Biochemist: The target is a PadR-family transcription regulator from Bacillota: MYDKTQLMRGSLEGCILKIIEKQTTYGYEILMGMKDVGWMDVSEGTLYPILLRLEKQHYIKAEKKASPLGPKRKYYQITEAGKVYLDEFYEHWQKLEQVMQSLFDDKKAM

The starting minibinder is: PSEAERIAILKEYLLVLKQLEKEYLEEYADIKRDKKDASPEKKNEALEELYVETKDQRKSVTENYLSQL

A model of the two together, with the target as the first chain:
Amino acid sequence: MYDKTQLMRGSLEGCILKIIEKQTTYGYEILMGMKDVGWMDVSEGTLYPILLRLEKQHYIKAEKKASPLGPKRKYYQITEAGKVYLDEFYEHWQKLEQVMQSLFDDKKAM
Amino acid sequence: PSEAERIAILKEYLLVLKQLEKEYLEEYADIKRDKKDASPEKKNEALEELYVETKDQRKSVTENYLSQL
């Protein structure tokens, strides 16, 4: 069986950043957002290192906010640099899409 | 992966674990300070929740990096 994780890993950071662009959000909500679009196997252990890397590179910023139900939550907001980075990601994704459409023209009846 | 790639994965793993521990200790201190007026039972409940969440996060991070080796 083909391992879809191998295929999808290169896109995961961009997908997470896109979810954060749509609204200021936090880790659990990001996981739910990924599941809602069909990426069912993202875990906290996969997400947390990506969030740390995006924050270190200044593509997102974090703020801890009080939570009535327990520990404070880190909320993430995309930066202007993050928006530029996300646009570059999508541009490269579109180029890949065109390559795949050309190579798999016998399967693109959909 | 190559030996060099495995070393890089392990270095990142250790850095991520270090950051997770730092965040645990910070939140632990915040609960002790910010909930000083709460009953001992409420403080203990919050600290237990934090411990369990951190343990689960550590396990998930470990599984993620092990899958890459």

Where do they meet?

Structural biologist: Every structure and outcome here is a model's prediction, with no experiment behind it. Two binder helices lie against the target's helical stretch from E44 to R53, which presents Y48, P49 and L52. They also reach the target's loop at P71 and K72, and its strand residues K64 and K74.

Biochemist: Let's compare each binder mutant with the best design so far, its parent. What does E49→V do?

Structural biologist: E49, on helix 2, only grazes target L69, G70 and P71. The mutant comes out ahead in the prediction and becomes the parent. Valine rests against P71, probably suiting that nonpolar ring better than a carboxylate does.

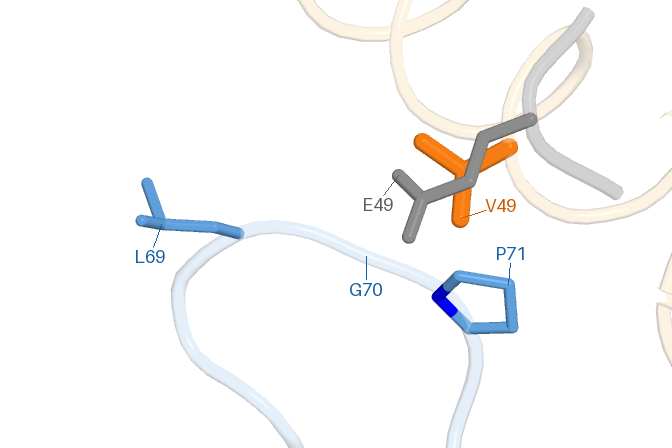
E49→V beside target L69, G70 and P71, with the old side chain gray, the new one orange and target residues blue. Dashes in these pictures mark polar contacts in a single prediction; some don't hold up in repeat predictions, and the text doesn't count them.

Biochemist: And S60→D, on the same helix?

Structural biologist: S60 touches target E44 and hydrogen-bonds to S43 and the G45 backbone. Computed binding goes down. Aspartate loses those bonds and puts a negative charge near E44, which likely repels it.

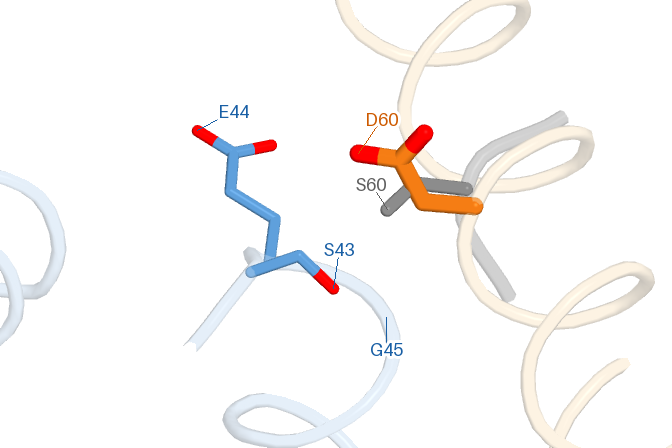
S60→D with target S43, E44 and G45.

Biochemist: What about A46→K + S60→M?

Structural biologist: A46, also on helix 2, touches target G70, and S60 makes those same bonds. The pair is predicted to be harmful. Lysine still meets G70 and methionine meets target E44, but the serine's bonds vanish and binder V61 leaves target G45. Losing serine may explain it, though neither mutation is isolated.

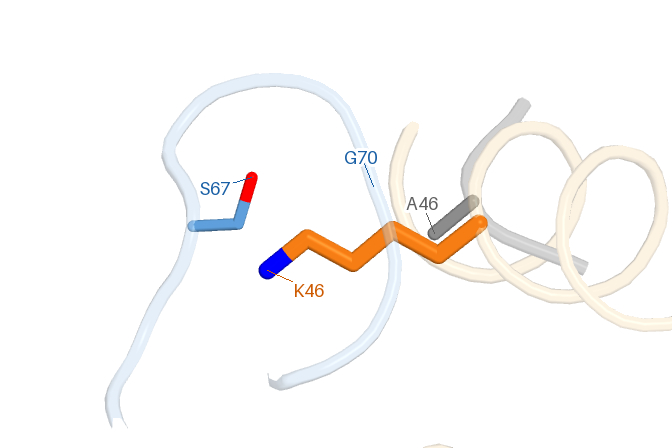
A46→K with target S67 and G70.

Biochemist: How does Y65→A fare?

Structural biologist: Y65, late in helix 2, lies against target P49. This mutant falls behind in the prediction. Alanine makes no lasting contact, and binder S60 loses its bond to target S43. New hydrogen bonds from binder Q57 and N64 apparently cannot make up for the losses.

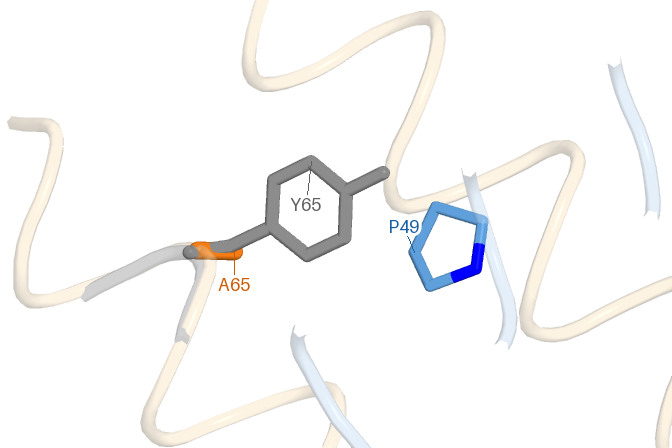
Y65→A with target P49.

Biochemist: On helix 1, what happens with E12→W + L20→I?

Structural biologist: E12 forms a salt bridge with target R53, and L20 touches target Y48. Computed binding goes up, and both mutations are kept. Tryptophan spreads across target P49, L52, R53 and K56, while isoleucine stays on Y48. Among other shifts, binder D30 pairs with target K72 and binder Y65 leaves P49. The broad ring plausibly buries more surface, but the credit belongs to the pair.

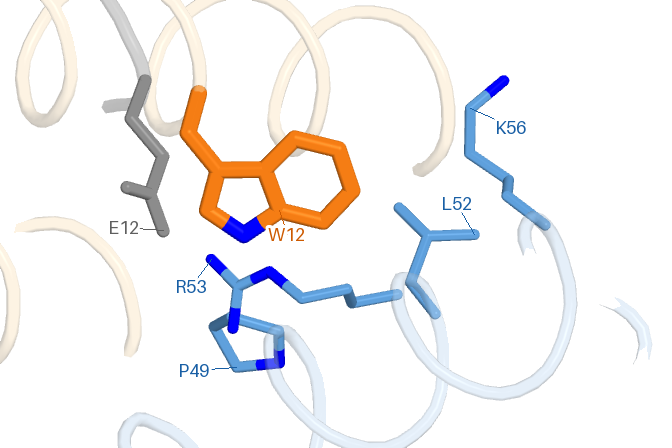
E12→W with target P49, L52, R53 and K56.

Biochemist: And E23→D + K35→Y, both on helix 1?

Structural biologist: E23 hydrogen-bonds to target Y48 and pairs with target K74, while K35 has no steady partner. The changes are predicted to destabilize the complex. Aspartate keeps the hydrogen bond but seems too short for the salt bridge, and tyrosine finds no partner. Binder E27 and L50 also lose target P71.

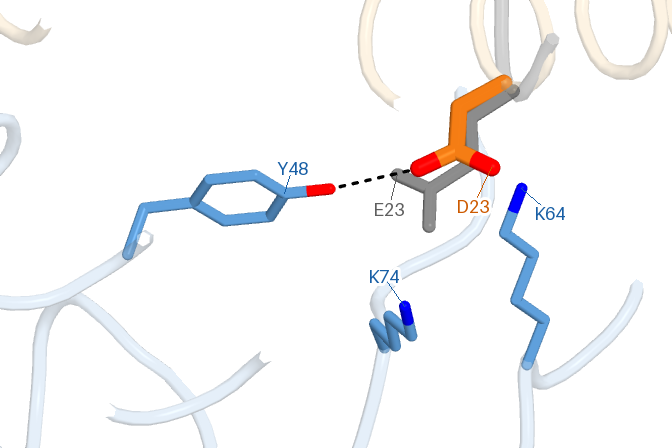
E23→D with target Y48, K64 and K74.

Biochemist: What of N64→H + Q68→E, at the end of helix 2?

Structural biologist: N64 hydrogen-bonds to target T46 and the G45 backbone, and Q68 just brushes target R9. The mutant comes out far behind in the prediction. Histidine touches G45 and T46 without either bond, and glutamate still hardly reaches R9. The missing bonds are the likelier cause.

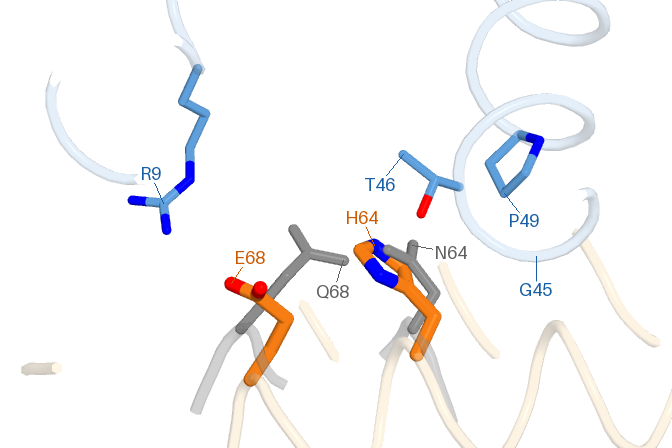
N64→H + Q68→E with target R9, G45, T46 and P49.

Biochemist: How about E26→I + L50→V?

Structural biologist: E26, on helix 1, skims target K64, and L50, on helix 2, sits against target P71. Computed binding drops steeply. The binder has no reliable placement, so contacts cannot tell us why, or which mutation matters.

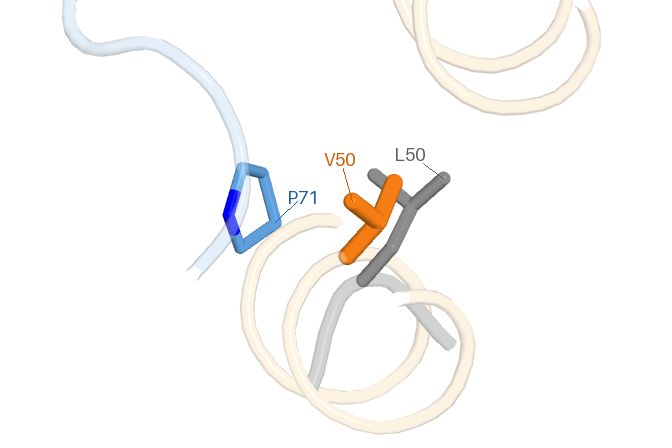
L50→V, laid onto the parent's pose, with target P71.

Biochemist: What does D30→I do?

Structural biologist: D30, on helix 1, has that salt bridge to target K72. The mutation is predicted to be harmful. Isoleucine makes no steady contact, so the cost is probably the lost charge pair.

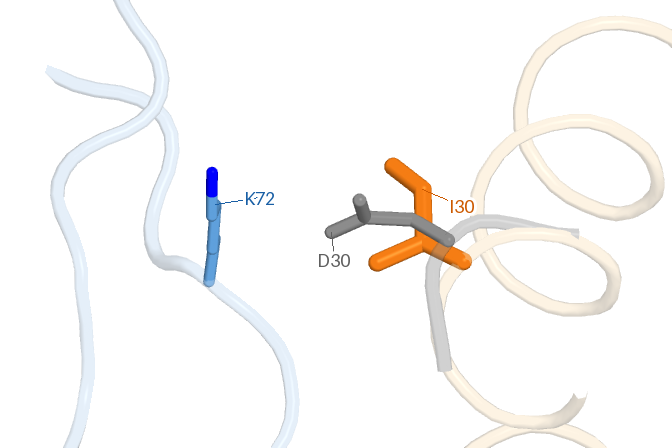
D30→I with target K72.

Biochemist: And Q19→Y + I20→L?

Structural biologist: These helix 1 neighbors touch target L52 and Y48, respectively. The pair is predicted to destabilize the complex greatly. Yet both contacts persist, and tyrosine adds a hydrogen bond to target K56, so the contacts don't explain the result.

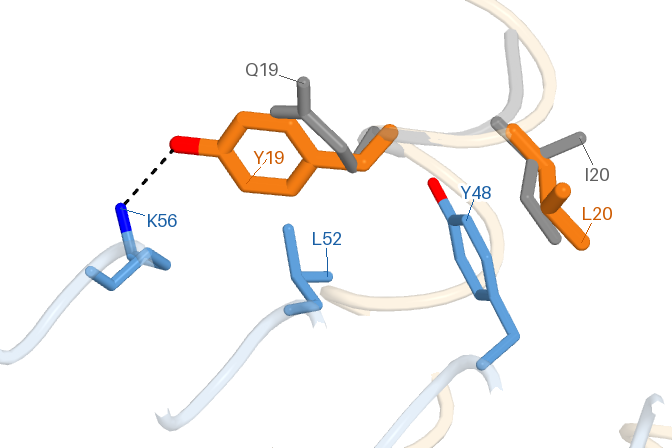
Q19→Y + I20→L with target Y48, L52 and K56.

Biochemist: What happens with E27→N + E45→K?

Structural biologist: E27, on helix 1, lies against target P71 and K72 and bonds to the K72 backbone. E45, on helix 2, has no regular partner. This mutant comes out ahead in the prediction and is the new parent. Asparagine hydrogen-bonds to target K64, while the new lysine stays unengaged. Binder D30 and E53 gain salt bridges to target K64 and R73, respectively, so the benefit may lie in a rearranged polar network.

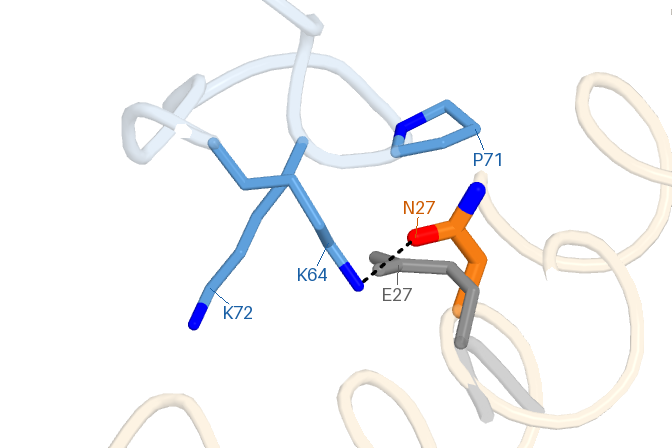
E27→N with target K64, P71 and K72.

Biochemist: How does E53→P fare?

Structural biologist: E53 reaches target R73 from the middle of helix 2. Computed binding falls sharply. Proline loses the salt bridge and, lacking a backbone amide hydrogen, may also distort the helix.

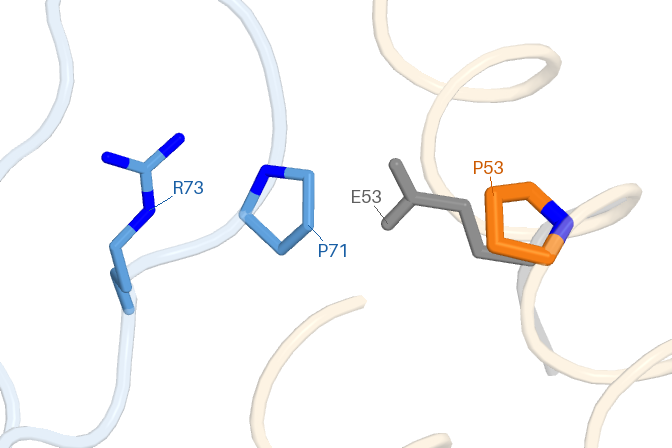
E53→P with target P71 and R73.

Biochemist: What about W12→F?

Structural biologist: W12 covers target P49, L52, R53 and K56. Phenylalanine comes out behind in the prediction. It retains only P49 and R53, and binder V16 loses L52, suggesting that the smaller ring covers too little and offers nothing in exchange.

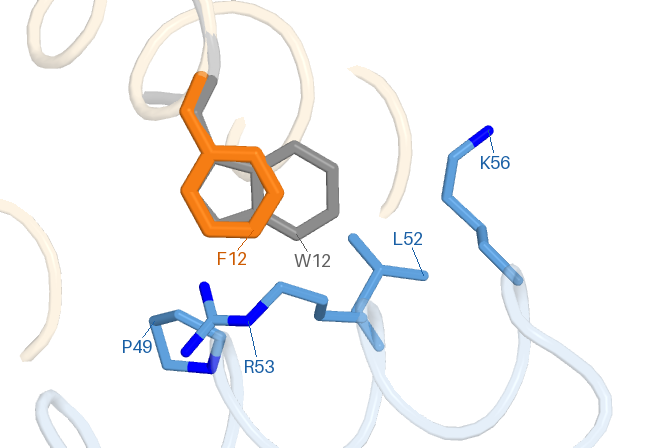
W12→F with target P49, L52, R53 and K56.

Biochemist: And A46→S + Q57→V, on helix 2?

Structural biologist: A46 touches target G70, and Q57 hydrogen-bonds to target E44. The pair is predicted to be harmless but no help, so the parent stays. Serine keeps G70, valine trades the E44 bond for contact with target Y48, and binder N64 loses target T46. Gains and losses may cancel.

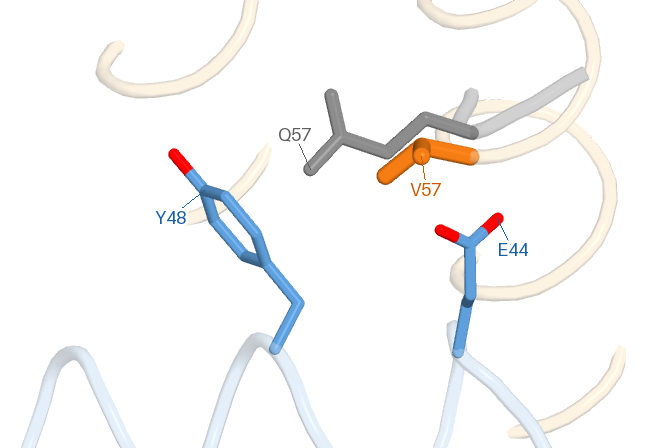
Q57→V with target E44 and Y48.

Biochemist: What does L15→Y + V61→R do?

Structural biologist: L15, on helix 1, scarcely meets target L52, while V61, on helix 2, nestles against target G45 and P49. The prediction puts this mutant far behind, with no trustworthy binding geometry. A long, charged arginine may not fit the valine's space, but the tyrosine could also contribute.

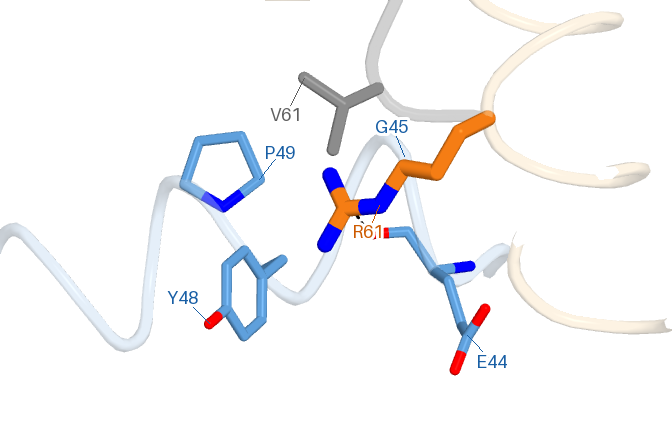
V61→R with target E44, G45, Y48 and P49.

Biochemist: How about L50→F?

Structural biologist: L50 rests on target P71. Computed binding goes down. Phenylalanine still touches P71, but binder V49 no longer does, and binder E53 loses target R73. The bulkier ring may crowd its neighbors off the target.

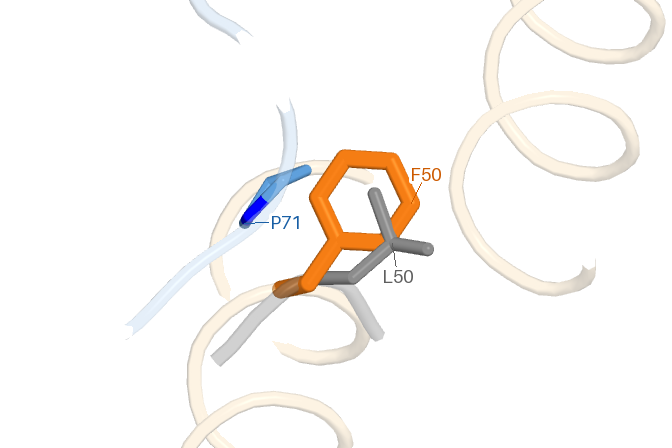
L50→F with target P71.

Biochemist: And N64→L?

Structural biologist: N64 bonds to target T46 and the G45 backbone. Leucine is predicted to be very harmful, and the model cannot place the binder with confidence. Leucine is similar in size but its side chain cannot hydrogen-bond, which suggests, as the histidine mutant does, that the amide matters.

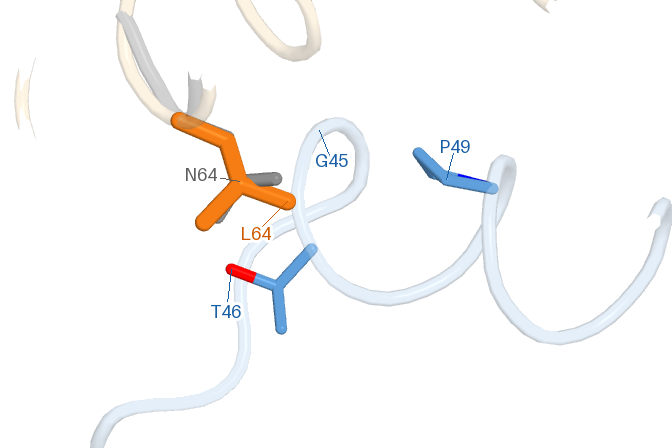
N64→L, laid onto the parent's pose, with target G45, T46 and P49.

Biochemist: What happens with W12→Y?

Structural biologist: W12 spans target P49, L52, R53 and K56. Computed binding is about unchanged, and tryptophan stays. Tyrosine gives up the same contacts as phenylalanine but hydrogen-bonds to the target backbone at P49 and R53, which may compensate.

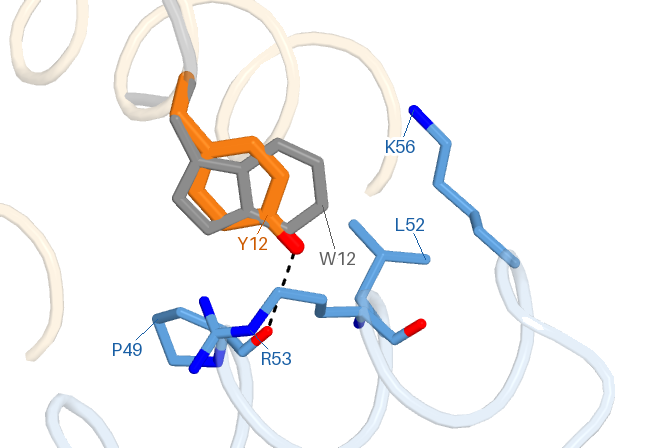
W12→Y with target P49, L52, R53 and K56.

Biochemist: How does Q57→L fare?

Structural biologist: Q57 has its hydrogen bond to target E44. The mutation is predicted to stabilize the complex and is kept. Leucine lies against both E44 and target Y48, and binder E23 also settles against Y48. Leucine's extra reach may explain the contrast with valine, although that mutant also carries A46→S.

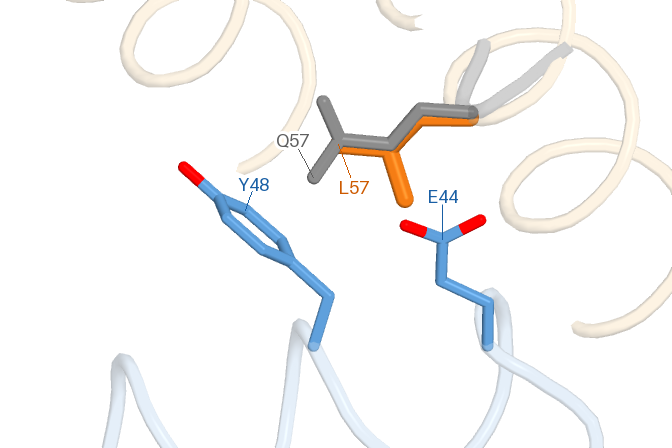
Q57→L with target E44 and Y48.

Biochemist: Which design is best overall?

Structural biologist: The one carrying E12→W + L20→I + E27→N + E45→K + E49→V + Q57→L. It comes out far ahead of the start in the prediction, with a confidently modelled interface. Its sequence is: PSEAERIAILKWYLLVLKQIEKEYLENYADIKRDKKDASPEKKNKALEVLYVETKDLRKSVTENYLSQL

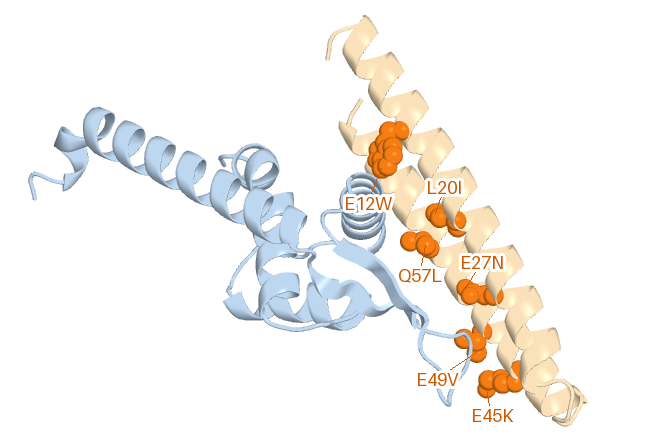
The final complex, with the target pale blue, the binder pale orange and side chains that differ from the start as orange spheres.

Biochemist: So what does this target want from a binder?

Structural biologist: The predictions favor nonpolar cover over target Y48, P49 and L52, supplied by binder V16, I20, L57 and V61, with tryptophan or tyrosine at position 12. At target P71 they favor modest aliphatic side chains, as in binder V49 and L50.

Around those patches, they favor polar partners with the right reach. Binder E23, D30 and E53 pair with target K74, K64 and R73, respectively, and binder N27 also bonds to K64. Binder S60 and N64 supply compact hydrogen-bonding groups for the target's G45 backbone and T46.

They argue against an acid at binder position 60 beside target E44, proline at 53, phenylalanine at 12 or 50, and giving up the amide at 64 or the charge at 30. Trimming binder Y65 is also disfavored, at least while it touches target P49.